Fitting a nanobody to a Fic family protein

This site on a Fic family protein from Bacteroidota poses a mixed chemical problem. Its helices and loops set oily and aromatic side chains beside arginines and glutamates, so a binder must cover nonpolar surface without leaving charges cut off from both water and a partner.

The target sequence: MFPAARFLQVSMIEFENEILNNLLDKYEKFDSVFLTDIARVHAELLYIHPFREGNGRTARLLLNLMLRKNGWEILDFTKMNEELFEKYIFAVQSASMKNYQPMIEVIELLL

The starting nanobody: QVQLVESGGGLVQPGRSLRLSCAASGYTISDEIMAWYRQAPGKQRELVASINDDGVTSYADSVKGRFTISRDNGKNTVYLQMNSLKPEDTAVYYCNVFIWPYWGQGTQVTVSS

This is the structural model for those sequences.
């Protein structure tokens, strides 16, 4: 069952207000602050799941746009093997409990 | 309108096999991480197997080597091949898009002598 349109609209408003609007305009360092913010954006968009298709690709694209905007190389998702996929699954689950460290580790492995 | 319908469960003896199917309608699953979960009576639902849009898979330790998740995007369907079934595999099995909080009825698998 897909979420009702009213529920989805509220979730996207919360995403914008609580996550996107609190991002820095520019990140000067490739550090835990930046990595936590991109991990949070990636995971939260996945959980909202706002589109009928392309949610995973959109979440990956947004992550890579944030990297490129701030002068870093984008992630290579073709490196995703079974071991890294297992870590990614765990990372997404951990993010539902606001623990983004596993996602940061996955991001670092995909660089 | 969006439905994920599980089928293929049943009562089988230990050591036998079953193949579960998950047919999606009203939603295209080809670019999703799809997963099978199971819930035994009185226990929490647990992740059993996952498959991403490129076909990369991951399994719970308890089923590695015995269960195989696969997908047929042309049929908008996901499968779980369950071999060497054990009584501990007895549960209602659900398929889902990995992070969706909405669940269908599932399909019962009972492994008993």
């Amino acid at each position: 069952m897909f979420p009702a349109a009213r529920f989805l609209q509220v979730s996207m408003i919360e995403f914008e207000n609580e996550i996107l609007n609190n991002l820095l305009d520019k990140y000067e360092k490739f550090d835990s602050v930046f990595l936590t913010d991109i991990a949070r954006v990636h995971a939260e968009l996945l959980y909202i799941h706002p589109f009928r298709e392309g949610n995973g690709r959109t979440a990956r694209l947004l992550l890579n746009l944030m990297l490129r905007k701030n002068g870093w190389e984008i992630l290579d998702f073709t490196k995703m093997n079974e071991e890294l996929f297992e870590k990614y699954i765990f990372a997404v689950q951990s993010a539902s409990m606001k623990n983004y460290q596993p996602m940061i580790e996955v991001i670092e492995l995909l660089l | 309108q969006v439905q994920l319908v599980e089928s293929g469960g049943g009562l089988v003896q230990p050591g036998r096999s079953l193949r579960l199917s998950c047919a999606a309608s009203g939603y295209t699953i080809s670019d999703e991480i799809m997963a099978w979960y199971r819930q035994a009576p009185g226990k929490q639902r647990e992740l059993v197997a996952s498959i991403n849009d490129d076909g990369v898979t991951s399994y719970a330790d308890s089923v590695k080597g015995r269960f195989t998740i696969s997908r047929d995007n042309g049929k908008n369907t996901v499968y779980l091949q369950m071999n060497s079934l054990k009584p501990e595999d007895t549960a209602v099995y659900y398929c889902n898009v990995f992070i969706w909080p909405y669940w269908g009825q599932g399909t019962q698998v009972t492994v008993s002598s």

Every structure and binding outcome here comes from computation, and none is measured in an experiment. Residues are numbered sequentially along each chain, not by an antibody scheme. Mutations are always in the binder, and each mutant is built on the current lead, the best design so far.

The first mutant carries D31->T, S50->L and I51->M. In CDR1, D31 hydrogen-bonds to the target's G54 backbone and touches R57. In CDR2, S50 meets target F85 and I89, while I51 grazes F85. True or false: this mutant is predicted to bind less well than the starting design?

Result: True, it is predicted to bind less well, and the start remains the lead. The new side chains keep the same partners, so the contacts do not explain the drop.

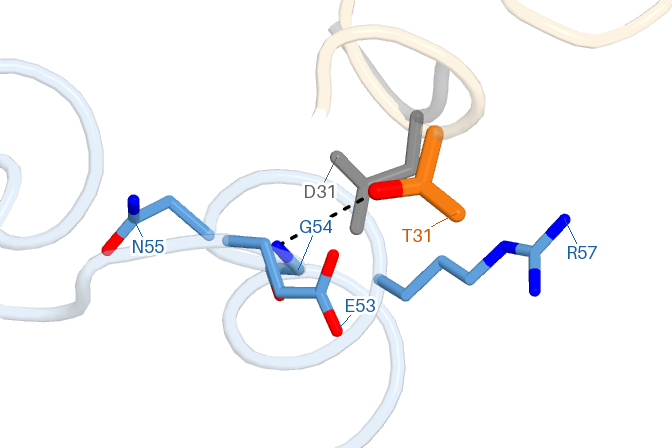
D31->T beside target E53, G54, N55 and R57, with the old side chain gray, the new one orange and target residues blue. Each close-up shows one of several predicted models, with close polar atoms joined by dashes; the description keeps to bonds found in a majority of the models.

Binder N52 rests on target F85, while T28 brushes target R52 and E53, and T57 brushes E82 and F85. Are T28->Y, N52->F and T57->F a good idea or a bad idea for binding?

Result: A bad idea; predicted binding drops sharply. No reliable bound arrangement emerges. Three added rings may crowd the interface.

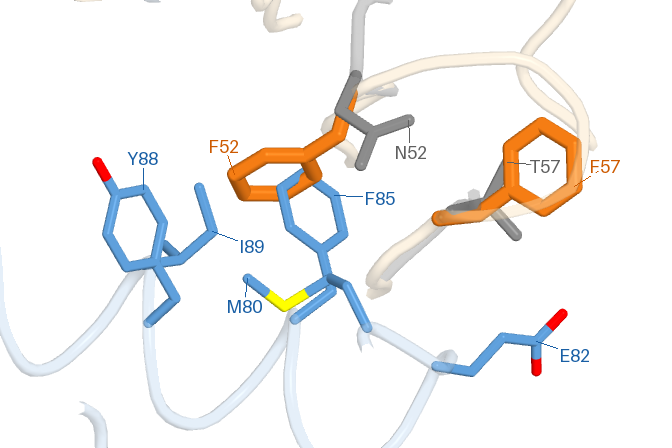
N52->F and T57->F laid onto the earlier pose, near target E82, F85 and Y88.

Binder S58 touches target F85, and I99 in CDR3 lies against target L46, Y47 and H49. Is the mutant with S58->A and I99->V a stronger binder than the current lead?

Result: Yes, it is predicted to be stronger and becomes the lead. A58 touches target F85 and E86, while V99 keeps only Y47. Alanine may suit the aromatic surface better than a hydroxyl does, though either mutation could be responsible.

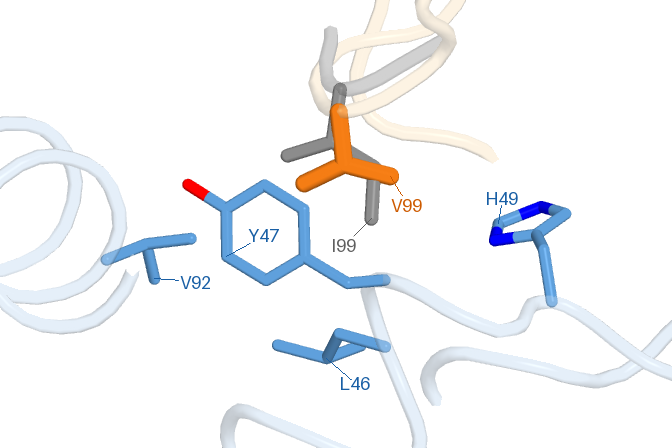
I99->V with target L46, Y47, H49 and V92.

Binder D31 now forms a salt bridge with target R57 and bonds to the G54 backbone, although it lies near the like-charged E53. Binder F98 covers target I89, V92 and Q93. Does binding get worse or better with D31->P and F98->L?

Result: Worse, by prediction. P31 only skims target R57, and L98 loses Q93. Giving up the salt bridge and hydrogen bond plausibly outweighs any relief from repulsion.

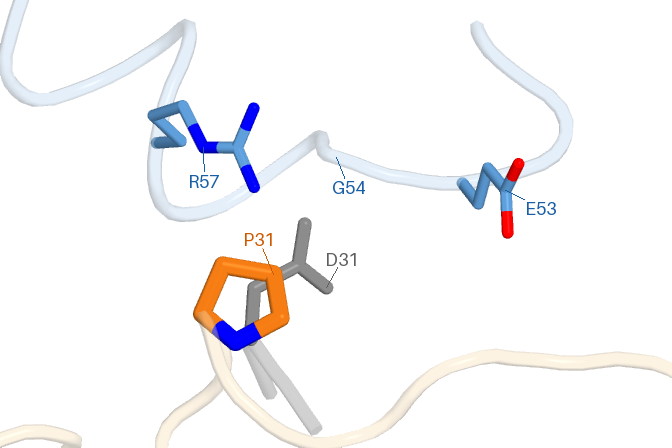
D31->P with target E53, G54 and R57.

Binder V56 sits against target N81, E82 and F85, and F98 against I89, V92 and Q93. True or false: with V56->I and F98->L, the nanobody no longer binds as well as the current lead?

Result: True, modelled binding is weaker. I56 adds target M80, but L98 loses Q93, and binder T57 loses a hydrogen bond to target E82. The larger residue at 56 may nudge its neighbour aside.

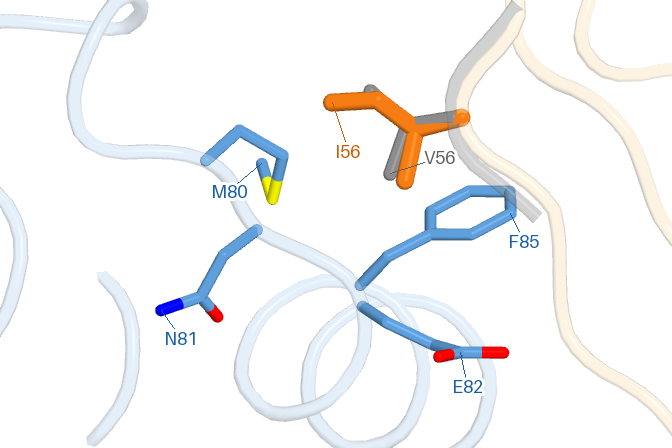
V56->I with target M80, N81, E82 and F85.

Binder Y27 hydrogen-bonds to target H49 and N55 and leans on R52. F98 still covers target I89, V92 and Q93, and W100 meets target F2 and H49. How about Y27->L, F98->L and W100->P: good idea or bad?

Result: Good idea; predicted affinity rises, and all three are carried forward. L27 hardly reaches target H49, P100 retains that contact, and L98 keeps phenylalanine's partners. Elsewhere, binder Y37 gains a hydrogen bond to target Q93, while binder K64 and the Y59 backbone engage target E82. Smaller side chains may let the nanobody settle into these polar contacts. F98->L also appears in two weaker mutants, so its own worth is unclear.

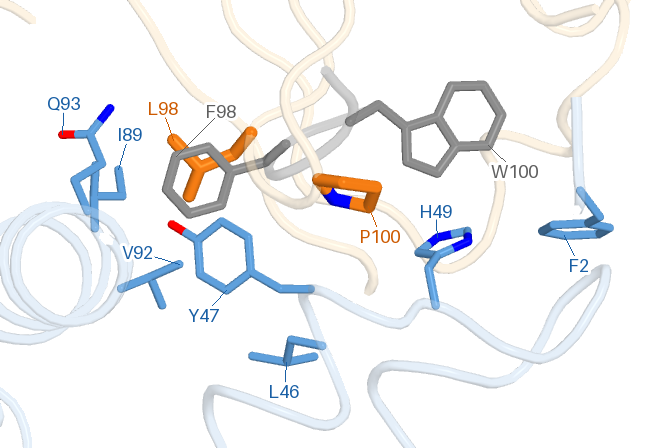
F98->L and W100->P with target F2, H49, I89, V92 and Q93.

Binder G26 has no lasting contact with the target, and S50 touches target F85. Do G26->V and S50->E make a stronger binder than the current lead?

Result: No, a much weaker one is predicted. E50 reaches target F85 and I89, and CDR1 gains backbone bonds to target R52, but binder Y59 loses its bond to E82. A charge pressed against oily residues is a likely cost.

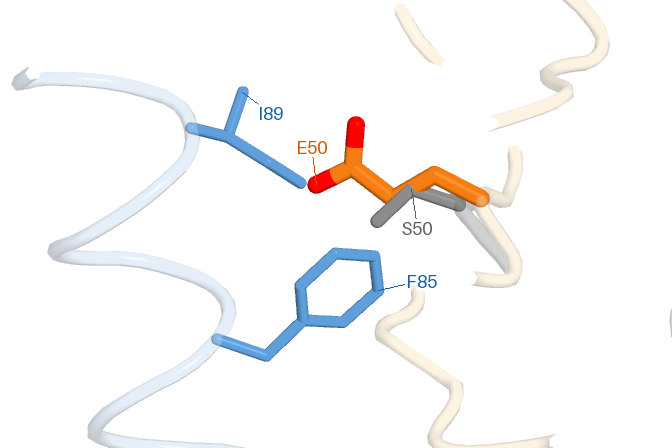
S50->E with target F85 and I89.

Consider G26->T, T28->E and N52->W. G26 has no regular partner, T28 skims target R52 and E53, and N52 lies on target F85. Can you tell whether binding gets worse or better?

Result: Far worse, the prediction says, with no dependable placement on the target. Tryptophan may not fit at 52, though the CDR1 mutations could also be responsible.

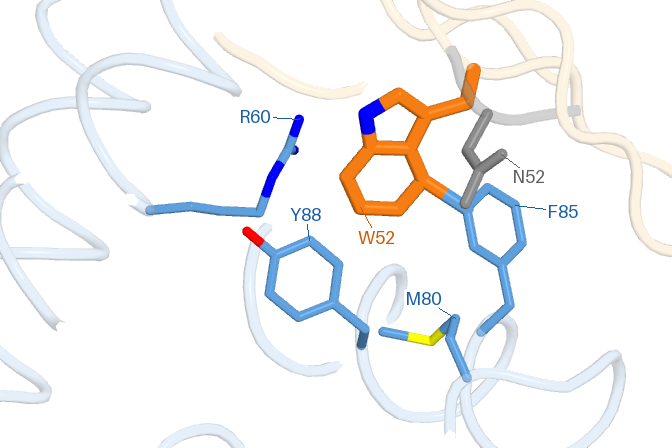
N52->W with target R60, M80, F85 and Y88.

Binder S50 touches target F85, and D53 forms a salt bridge with target R60. True or false: with S50->A and D53->L, binding falls below that of the current lead?

Result: False; computed binding improves, making this the lead. A50 stays on target F85, L53 lies against R57 and R60, and binder D54 takes over the salt bridge. Leucine probably covers the arginines' hydrocarbon stems while its neighbour answers the charge, but alanine may contribute too.

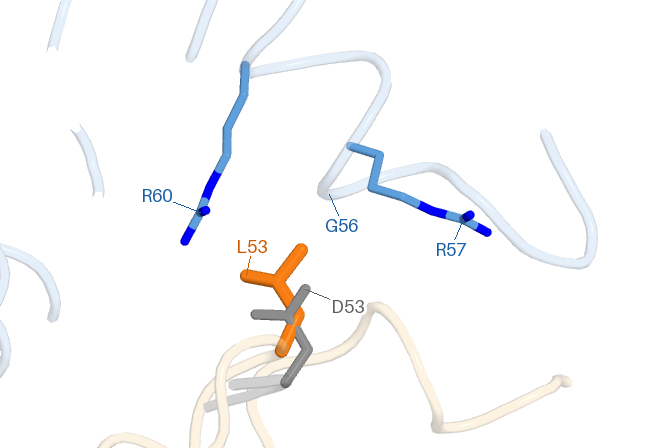
D53->L with target G56, R57 and R60.

Binder D54 now pairs with target R60, and L98 rests on target I89. Is the mutant with D54->Y and L98->T stronger than the current lead?

Result: No, it is expected to be weaker. Y54 trades the salt bridge for contact with target F77 and T78, and T98 only grazes I89, V92 and Q93. The ring apparently cannot repay the lost charge pairing and nonpolar contact.

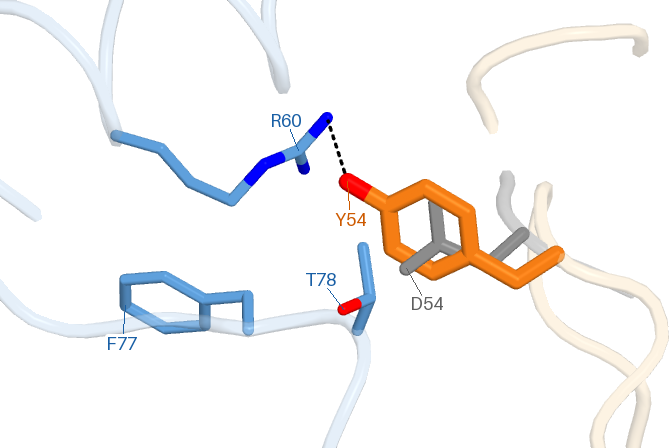
D54->Y with target R60, F77 and T78.

Binder A50 sits on target F85, which I51 scarcely reaches. Do A50->V and I51->L give stronger binding than the current lead has?

Result: No, predicted binding is weaker. V50 adds target I89, but binder A58 leaves F85 and Y59 loses its bond to E82. Leucine and glutamate at 50 also accompany losses, suggesting that room here is limited.

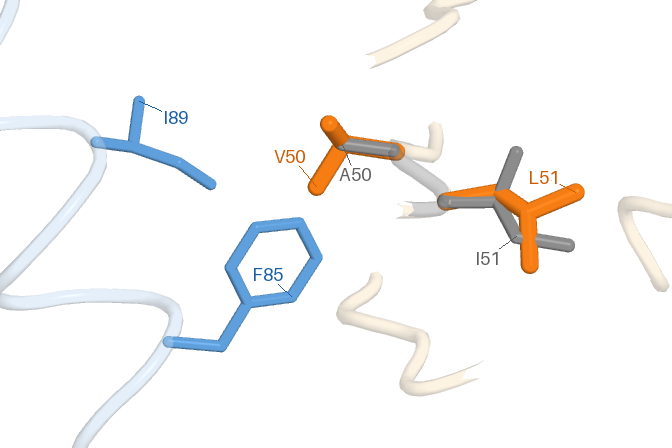
A50->V and I51->L with target F85 and I89.

Binder T28 touches target E53, and I33 nestles against target F85 and Y88. Does binding get worse or better with T28->Y and I33->W?

Result: Much worse, as modelled. Y28 hydrogen-bonds to target R52 and W33 adds I89 and V92, yet binder D31 and L53 stop packing against target R57. The large rings may gain their contacts by unseating more useful ones.

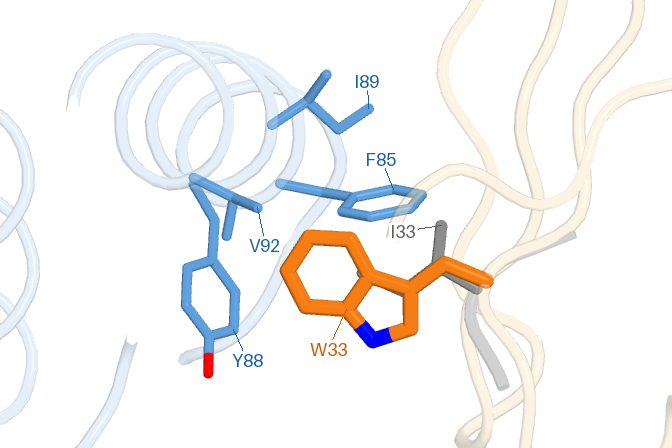
I33->W with target F85, Y88, I89 and V92.

Binder D31 bonds to the backbone of target G56 and R57 and pairs with R57's charge. E32 hydrogen-bonds to target H49, and D54 pairs with target R60. True or false: D31->V, E32->D and D54->E weaken binding relative to the current lead?

Result: True, predicted binding weakens, and the nanobody shifts position. D32 and E54 both pair with target R60, but V31 has no stable partner and binder L53 leaves both arginines. An extra salt bridge seems a poor substitute for the original CDR1 bonds.

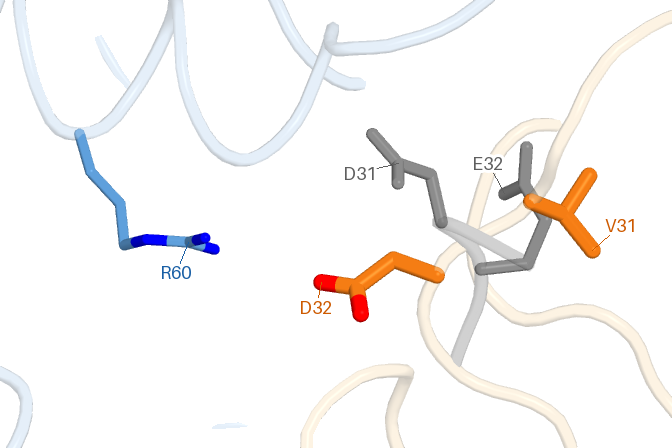
D31->V and E32->D near target R60, with the old binder laid onto the new pose.

Binder D54 pairs with target R60, and V56 touches target N81 and F85. Are D54->G and V56->A a good or a bad idea?

Result: A bad idea; computed affinity falls steeply, and the binding position becomes uncertain. Removing a charge while trimming a nonpolar contact may leave CDR2 too little to hold on with.

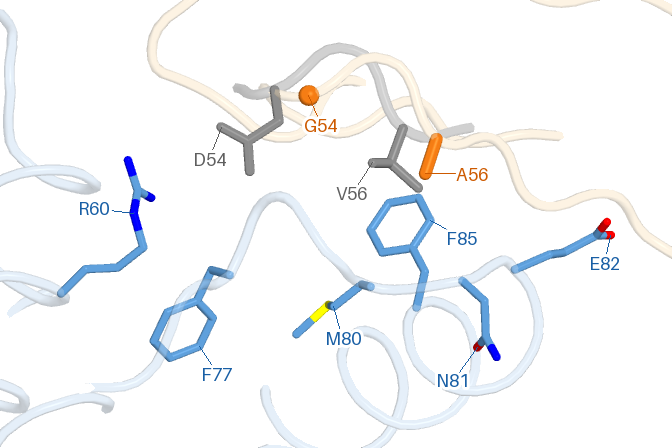
D54->G and V56->A with target R60, N81, E82 and F85.

Binder A58 touches target F85, while V99 now meets target L46, Y47 and V92. Is the mutant with A58->S and V99->G stronger than the current lead?

Result: No, it is predicted to be far weaker. S58 keeps target F85, but G99 merely brushes Y47, and binder Y37 and Y59 lose their hydrogen bonds. Glycine probably leaves a hydrophobic gap, and restoring serine may add to the cost.

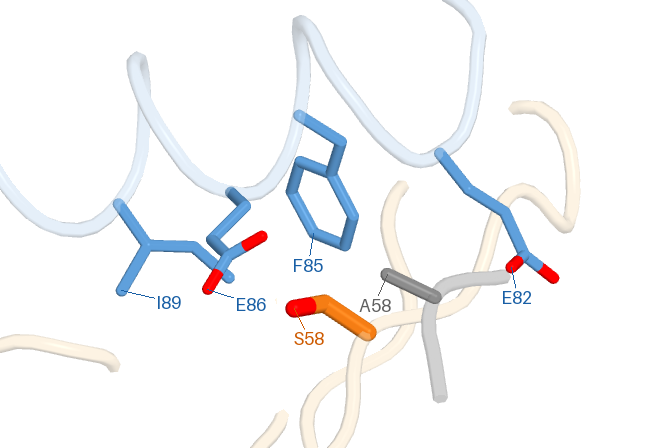
A58->S with target E82, F85, E86 and I89.

Binder D31 engages target G54, G56 and R57, whereas L27 only skims target H49 and R52, and I51 skims F85. Can you tell whether L27->M, D31->F and I51->Y make binding worse or better?

Result: Worse, according to the prediction. M27 and Y51 remain marginal. F31 lies on target R57 without the aspartate's hydrogen bonds or salt bridge, the likeliest source of the loss.

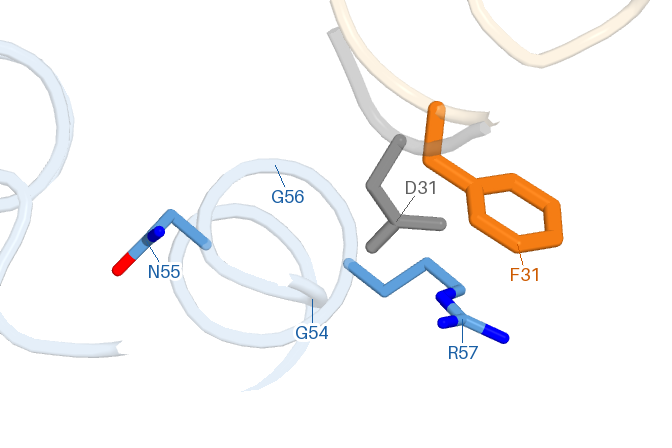
D31->F with target G54, N55, G56 and R57.

Binder D31 pairs with target R57, N52 touches target F85, and P100 meets target Y47 and H49. True or false: with D31->R, N52->T and P100->I, the nanobody binds less well than the current lead?

Result: True, and by a wide predicted margin. No convincing complex forms in the model. Arginine at 31 may repel target R57, although the mutations cannot be judged separately.

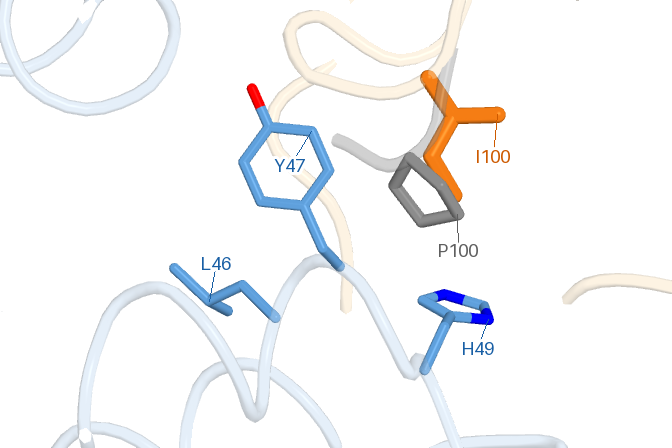
P100->I laid onto the earlier pose, with target L46, Y47 and H49.

The best design overall carries Y27->L, S50->A, D53->L, S58->A, F98->L, I99->V and W100->P. It is predicted to bind far better than the start, with a confidently modelled interface.

Its sequence: QVQLVESGGGLVQPGRSLRLSCAASGLTISDEIMAWYRQAPGKQRELVAAINLDGVTAYADSVKGRFTISRDNGKNTVYLQMNSLKPEDTAVYYCNVLVPPYWGQGTQVTVSS

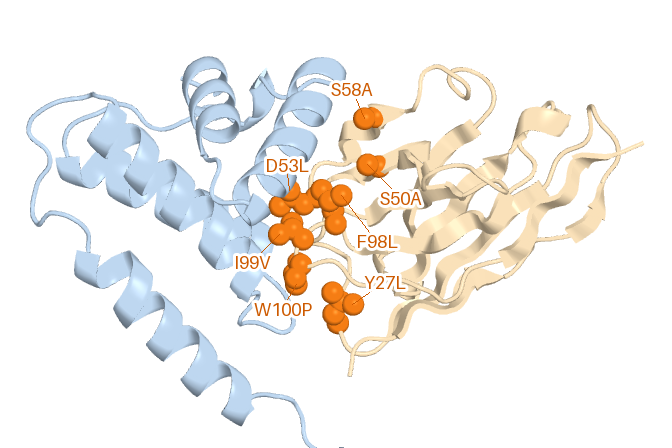
The whole final complex, with the target pale blue, the binder pale orange and side chains that differ from the start as orange spheres.

What does this target want from a binder? Mutations always come in groups here, so preferences at single positions are inferences. Around the target's arginines, the predictions favor aspartate at binder 31 for R57 and the adjoining backbone, aspartate at 54 for R60, and leucine at 53 against both. Binder E32, Y37, K64 and the Y59 backbone add polar links to target H49, Q93 and E82.

Around target F85, the predictions favor compact binder residues: I33, A50, N52, V56 and A58. In CDR3 they favor modest nonpolar ones, with L98 on target I89, V99 on L46, Y47 and V92, and P100 on Y47 and H49. They argue against replacing binder D31, N52 or D54, adding bulk or charge at 50, putting large rings at 28 or 33, and reducing 99 to glycine.